Substitutions in an antibody Fv against a phage tail assembly protein

The starting design is an antibody Fv set against a phage tail assembly protein, or possibly one domain of it, from an unclassified Amycolatopsis. All structures and binding effects here come from modeling and have not been tested experimentally.

Target: MAAVAEHPVLRTEYPFALPRGYVDEQGKLHRDGLLRLATAKDELVAQAEPLVRQNPAYLSVYLIMQTVTRLGALPGVDRFVVEHLFASDLAFLQDLYRRVNQQGHTEAEVACPECGHQFLVDVAGAAPS

Starting design: VH: QVQLLESGAELARPGASVKLSCKASGYTFTRSDMQWVRQRPGQGLEWIGAIDPESGDTRYSQKFKGKATLTADTSSSTASMQLSSLASEDSAVYYCARDVHFKMYWGQGTSVTVSS VL: DIQMTQSPSSLSASLGGKVTITCKANQDIYNKLAWYQHKPGKGPRLLIYYADRLESGISSRFSGSGSGRDYSFSISNLEPEDAATYYCLQLTLLSSTFGGGTKLEIK

Numbering is sequential along each chain. Binder residues are marked VH or VL, and unmarked residues belong to the target.

In the starting model, VH His101, Phe102 and Lys103 of CDR-H3 lie along the target loop running through Pro75 to Asp78. CDR-H2 faces Arg79 and Glu83, while CDR-H1 reaches Tyr22, Glu25 and Phe80. VL Leu93 rests against helical Tyr62, Met65 and Gln66, and VL Lys32, Tyr50 and Arg53 hydrogen-bond to the target backbone. This design is the first baseline, and any variant that improves on the baseline replaces it.

1. Problem: What does VH Ser55Leu + VL Leu94Pro do? Solution: Predicted affinity increases, and the variant becomes the baseline. In CDR-H2, VH Ser55 hydrogen-bonds to Arg79, whereas leucine lightly brushes Leu51, Tyr58, Arg79 and Glu83. In CDR-L3, VL Leu94 lies against Val45 and Glu49, whereas proline only grazes Glu49. Leucine may suit the partly nonpolar patch, and proline may stiffen its loop, but their contributions are not separated.

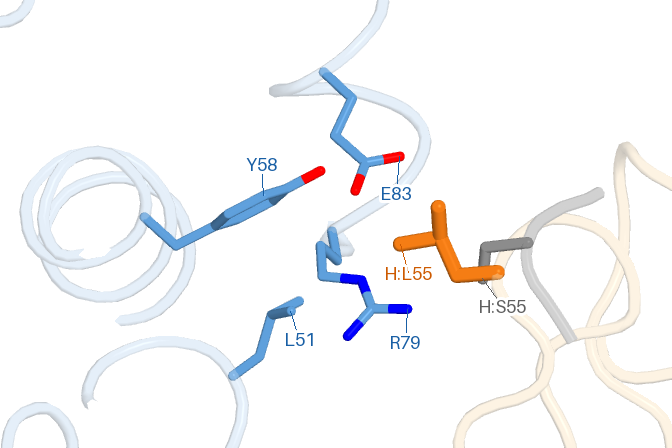
VH Ser55Leu near Leu51, Tyr58, Arg79 and Glu83, with the old side chain gray, the new one orange and target residues blue. These views use one predicted model apiece and draw its polar contacts as dashes; some don't hold up in repeat predictions, and the text doesn't count them.

2. Problem: How does VH His101Asp + VH Phe102Leu fare? Solution: Predicted affinity decreases sharply, so the baseline stays. VH His101 lies against Pro75, Gly76, Asp78, Phe80 and Val81 and hydrogen-bonds to Asp78, while VH Phe102 covers Gly76 through Asp78. The variant cannot be placed reliably, so its contacts are unknown. Aspartate could repel Asp78, and leucine offers less surface than a ring.

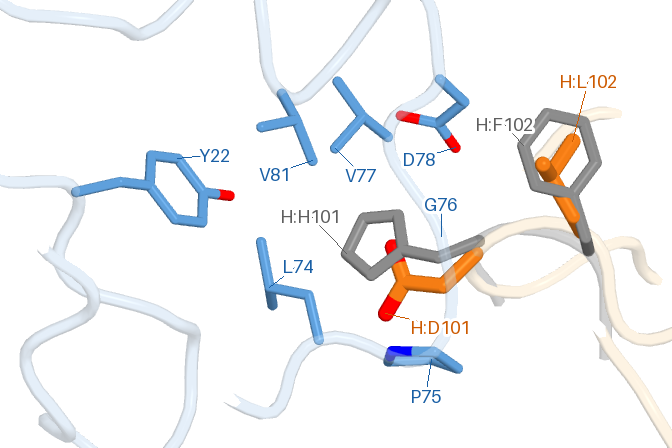
VH His101Asp + VH Phe102Leu beside Tyr22, the Leu74–Asp78 loop and Val81.

3. Problem: What follows from VL Arg53Val + VL Pro94Asp? Solution: The pair is expected to reduce affinity greatly and is set aside. No dependable binding arrangement emerges. Valine cannot supply the hydrogen bond from VL Arg53, in CDR-L2, to the Leu74 backbone, and aspartate may bring negative charge too near Glu49.

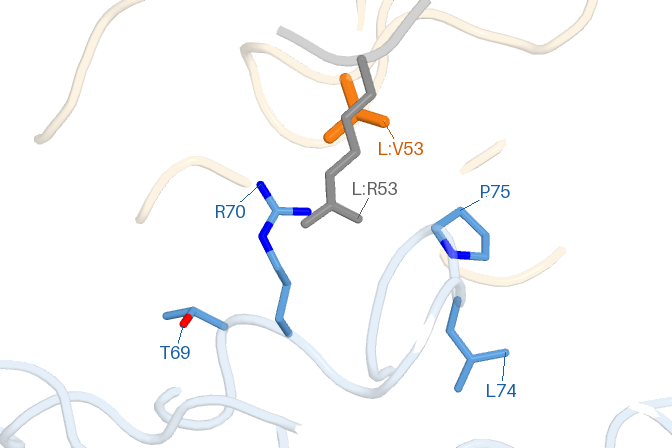
VL Arg53Val with Thr69, Arg70, Leu74 and Pro75.

4. Problem: How does VH Leu55Ser + VL Tyr30Phe compare with the baseline? Solution: Predicted affinity decreases, and neither substitution is kept. VH Ser55 regains its bond to Arg79 in place of leucine's light contacts. In CDR-L1, VL Phe30 rests on Arg36 just as tyrosine does. This suggests that nonpolar bulk serves VH position 55 better, although the missing tyrosine hydroxyl could also matter.

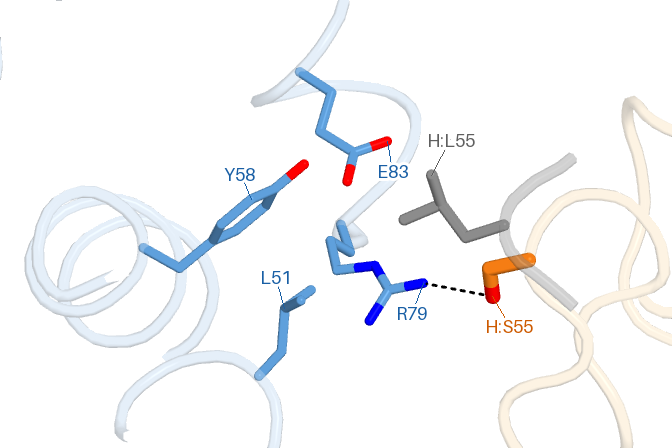
VH Leu55Ser among Leu51, Tyr58, Arg79 and Glu83.

5. Problem: What is the effect of VH Phe102Tyr + VL Gln27Asp? Solution: This variant is expected to enhance affinity and becomes the baseline. VH Tyr102 keeps the ring contacts and adds a hydrogen bond to the Val77 backbone. In CDR-L1, VL Asp27 sits against Lys41 and replaces glutamine's hydrogen bond with a salt bridge, a natural match for a positive side chain. VL Leu93 also gains contact with Val45.

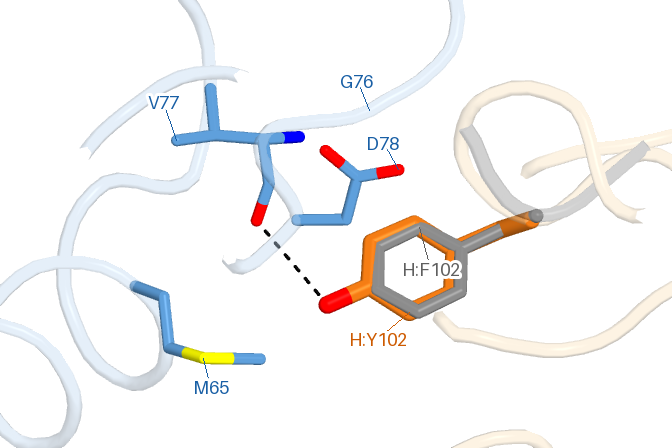
VH Phe102Tyr with Met65, Gly76, Val77 and Asp78.

6. Problem: What happens with VH Tyr102Phe + VL Tyr49Phe + VL Tyr50His? Solution: Predicted affinity increases, and all three carry into the new baseline. VH Phe102 gives up the Val77 bond but still covers the loop, so that bond appears dispensable here. Framework VL Phe49 keeps the contact with Pro75, and VL His50 in CDR-L2 preserves tyrosine's bond to the Thr69 backbone. VL Asp27 packs less closely but retains its salt bridge. VL Arg53 gains a bond to the Ala73 backbone, perhaps because its neighbors are smaller.

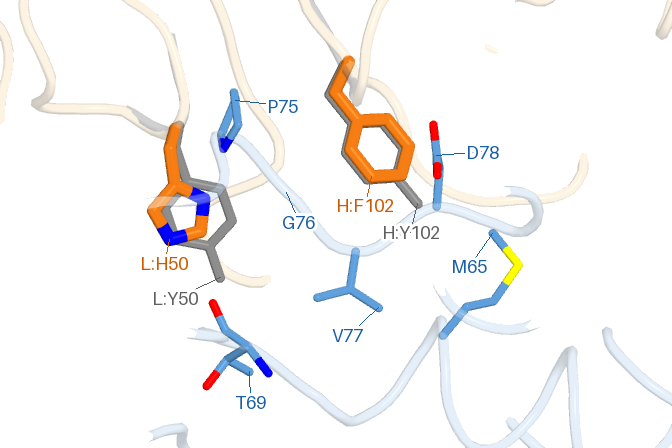
VH Tyr102Phe + VL Tyr50His near Met65, Thr69 and Pro75 through Asp78.

7. Problem: What comes of VL Arg53Lys + VL Pro94Arg? Solution: A large decrease in predicted affinity leaves the baseline unchanged. VL Arg94 forms a salt bridge with Glu49, where proline makes only glancing contact, and VH Arg98 pairs with Glu25. However, VL Lys53 loses arginine's bonds to the Ala73 and Leu74 backbone. Positive charge alone seems insufficient there, possibly because lysine lacks arginine's reach and broad hydrogen-bonding tip.

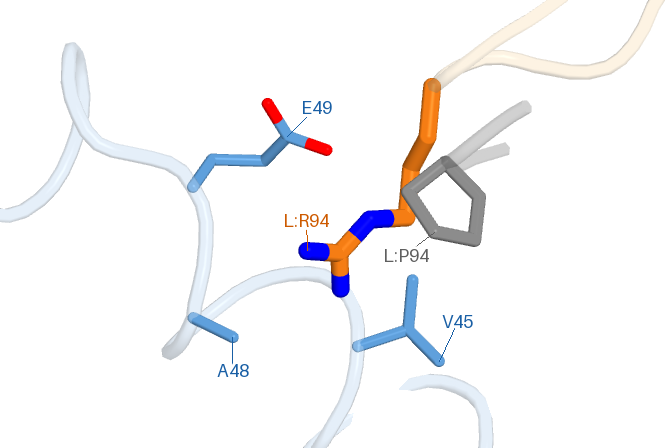
VL Pro94Arg beside Val45, Ala48 and Glu49.

8. Problem: How does VH Leu55Ser + VH Val100Lys perform? Solution: It is expected to reduce affinity and is dropped. VH Ser55 bonds to Arg79 and touches Leu51. In CDR-H3, VH Lys100 forms a salt bridge with Glu25, where valine has no lasting contact. Meanwhile, VH His101 loses its packing against Asp78 and Val81, and VH Asp57 approaches the similarly charged Glu49. These shifts may outweigh the new bonds.

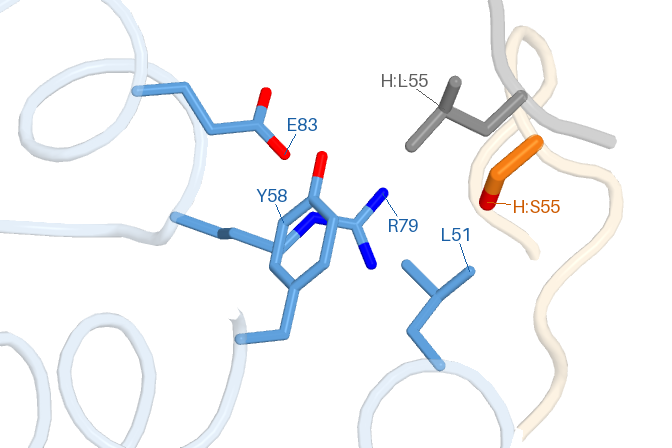
VH Leu55Ser shown against Leu51, Tyr58, Arg79 and Glu83.

9. Problem: What does VH Arg59Tyr + VL Tyr30Leu change? Solution: Predicted affinity decreases steeply, and the baseline holds. The modeled placement becomes uncertain. Tyrosine removes the positive charge of VH Arg59, which in CDR-H2 just reaches Glu49, and leucine removes the VL ring lying on Arg36. Either loss could matter, since aromatic faces pair well with arginine and opposite charges attract even without close contact.

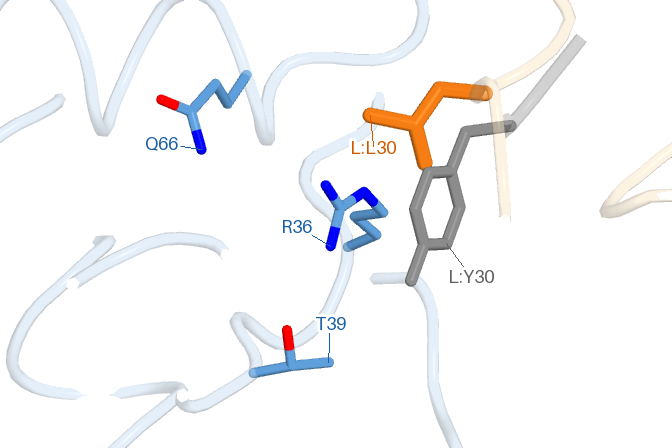
VL Tyr30Leu, overlaid on the baseline's pose, with Arg36, Thr39 and Gln66.

10. Problem: What results from VH Asp57Val + VL Arg53Val? Solution: Predicted affinity decreases, so both are discarded. In CDR-H2, VH Val57 trades a salt bridge with Arg79 for nonpolar contact with Leu51. VL Val53 makes no lasting contact in place of arginine's backbone bonds. The added packing apparently does not repay the polar losses.

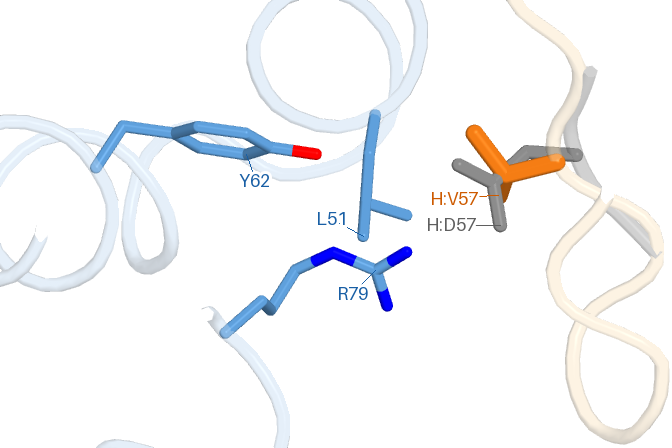
VH Asp57Val near Leu51, Tyr62 and Arg79.

11. Problem: How does VL Lys32Phe + VL Arg53Leu + VL Leu93Met fare? Solution: The combination is expected to reduce affinity greatly and is not retained. In CDR-L1, VL Phe32 loses lysine's bond to the Met65 backbone and only skims Met65, Gln66 and Val68. VL Leu53 grazes Arg70 instead of bonding to the loop. VL Met93 keeps Tyr62 and Met65 but exchanges Gln66 for Glu49. Nonpolar side chains cannot donate hydrogen bonds to backbone carbonyls, which may explain much of the loss.

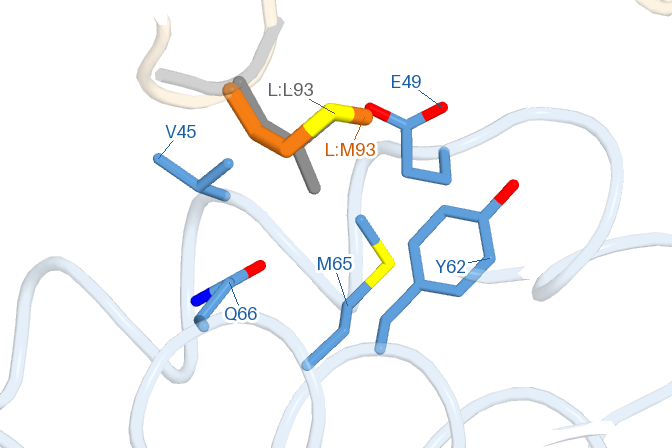
VL Leu93Met with Val45, Glu49, Tyr62, Met65 and Gln66.

12. Problem: What is the effect of VH Lys103Pro + VL Asp27Asn + VL Phe49Val? Solution: Predicted affinity decreases sharply, and the baseline remains. The model finds no trustworthy placement. Both VH Lys103 and VL Phe49 rest on Pro75 in the baseline, and their shorter replacements may leave it uncovered. Proline could also distort CDR-H3, while neutral asparagine cannot form a salt bridge with Lys41.

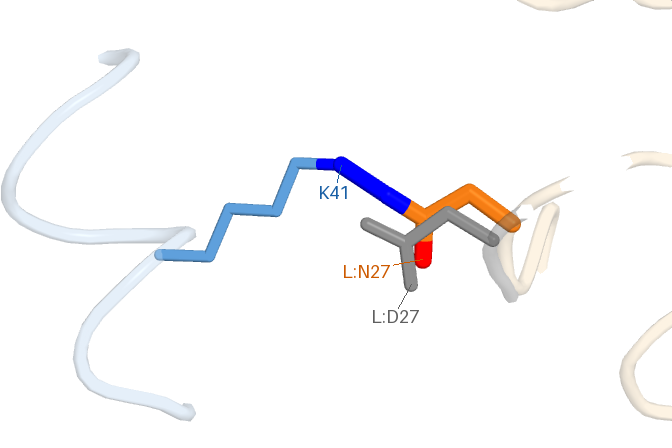
VL Asp27Asn next to Lys41.

13. Problem: What happens with VH Leu55Met + VH Phe102Val + VL Leu93Ser? Solution: A large reduction in affinity is expected, so none carries forward. VH Met55 packs more fully on Leu51 and Tyr58, and CDR-H1 gains hydrogen bonds to Glu25 and Tyr22. However, VH Val102 touches only Gly76, losing Val77 and Asp78. VL Ser93 leaves Tyr62, Met65 and Gln66 for a bond to Glu49. Shrinking these nonpolar side chains probably costs more than the new contacts provide.

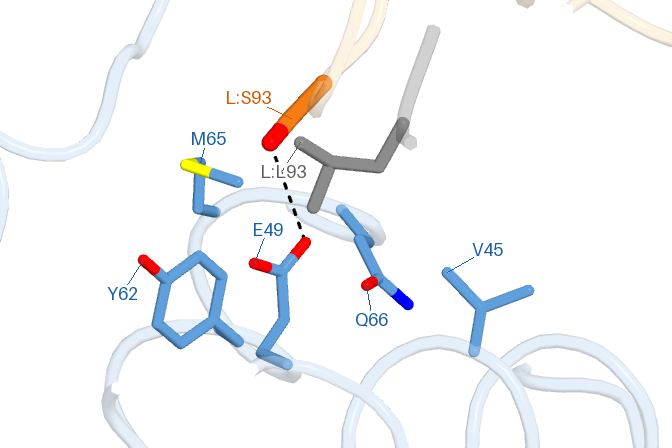
VL Leu93Ser among Val45, Glu49, Tyr62, Met65 and Gln66.

14. Problem: What follows from VH Arg59Glu + VL Phe49Met? Solution: Predicted affinity decreases greatly, and the baseline stands. VL Met49 still lies on Pro75, but VH Glu59 puts negative charge beside Glu49 in place of arginine's positive charge. Repulsion is a plausible cause, although losing the ring may contribute. Extra contacts by VH His101, VL His50 and VL Arg53 evidently do not compensate.

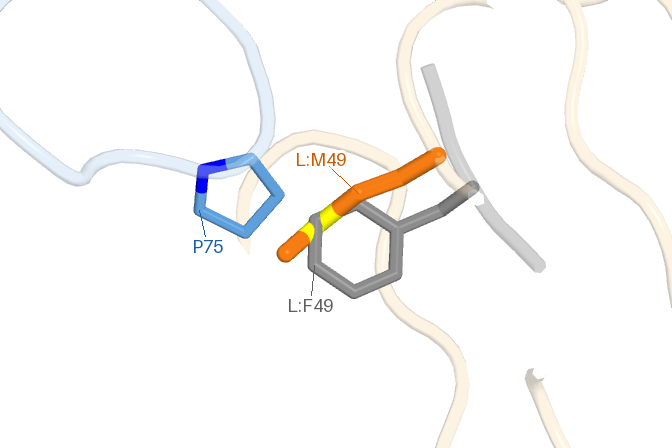
VL Phe49Met against Pro75.

The best design overall is variant 6, with much higher predicted affinity than the start and a confidently modeled interface. Its net substitutions are VH Ser55Leu + VL Gln27Asp + VL Tyr49Phe + VL Tyr50His + VL Leu94Pro.

Final design: VH: QVQLLESGAELARPGASVKLSCKASGYTFTRSDMQWVRQRPGQGLEWIGAIDPELGDTRYSQKFKGKATLTADTSSSTASMQLSSLASEDSAVYYCARDVHFKMYWGQGTSVTVSS VL: DIQMTQSPSSLSASLGGKVTITCKANDDIYNKLAWYQHKPGKGPRLLIFHADRLESGISSRFSGSGSGRDYSFSISNLEPEDAATYYCLQLTLPSSTFGGGTKLEIK

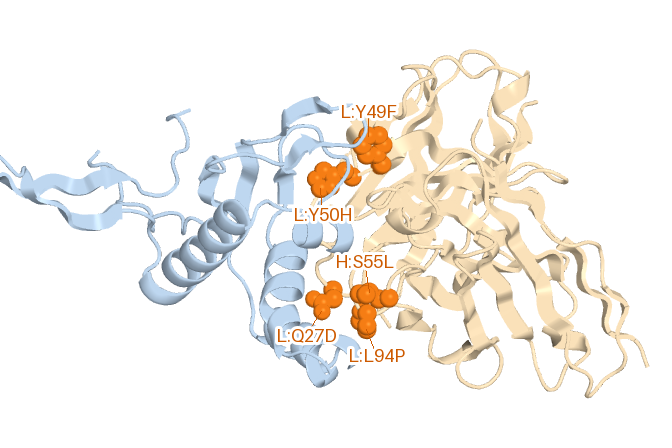
The final complex, with the target pale blue, the binder pale orange and side chains that differ from the start as orange spheres.

Because every variant combines substitutions, the preferences at individual positions are inferences. The predictions favor close coverage of the target's Pro75–Asp78 loop by VH His101, an aromatic ring at VH 102, VH Lys103 and a ring at VL 49. They favor hydrogen-bond donors facing the target backbone: VL Lys32 at Met65, VL His50 at Thr69 and especially VL Arg53 at Ala73 and Leu74. Elsewhere, they favor VL Leu93 against the Tyr62–Gln66 helix, VL Tyr30 on Arg36, leucine over serine at VH 55, and proline over the charged residues tried at VL 94.

Charges are best matched, with VL Asp27 at Lys41, VH Asp52 and Asp57 at Arg79, VH Arg31 at Glu25 and VH Arg59 near Glu49. The predictions argue against adding acids near Glu49 or Asp78, shrinking VH Phe102 or VL Leu93, and giving up backbone hydrogen bonds for extra packing or a salt bridge elsewhere.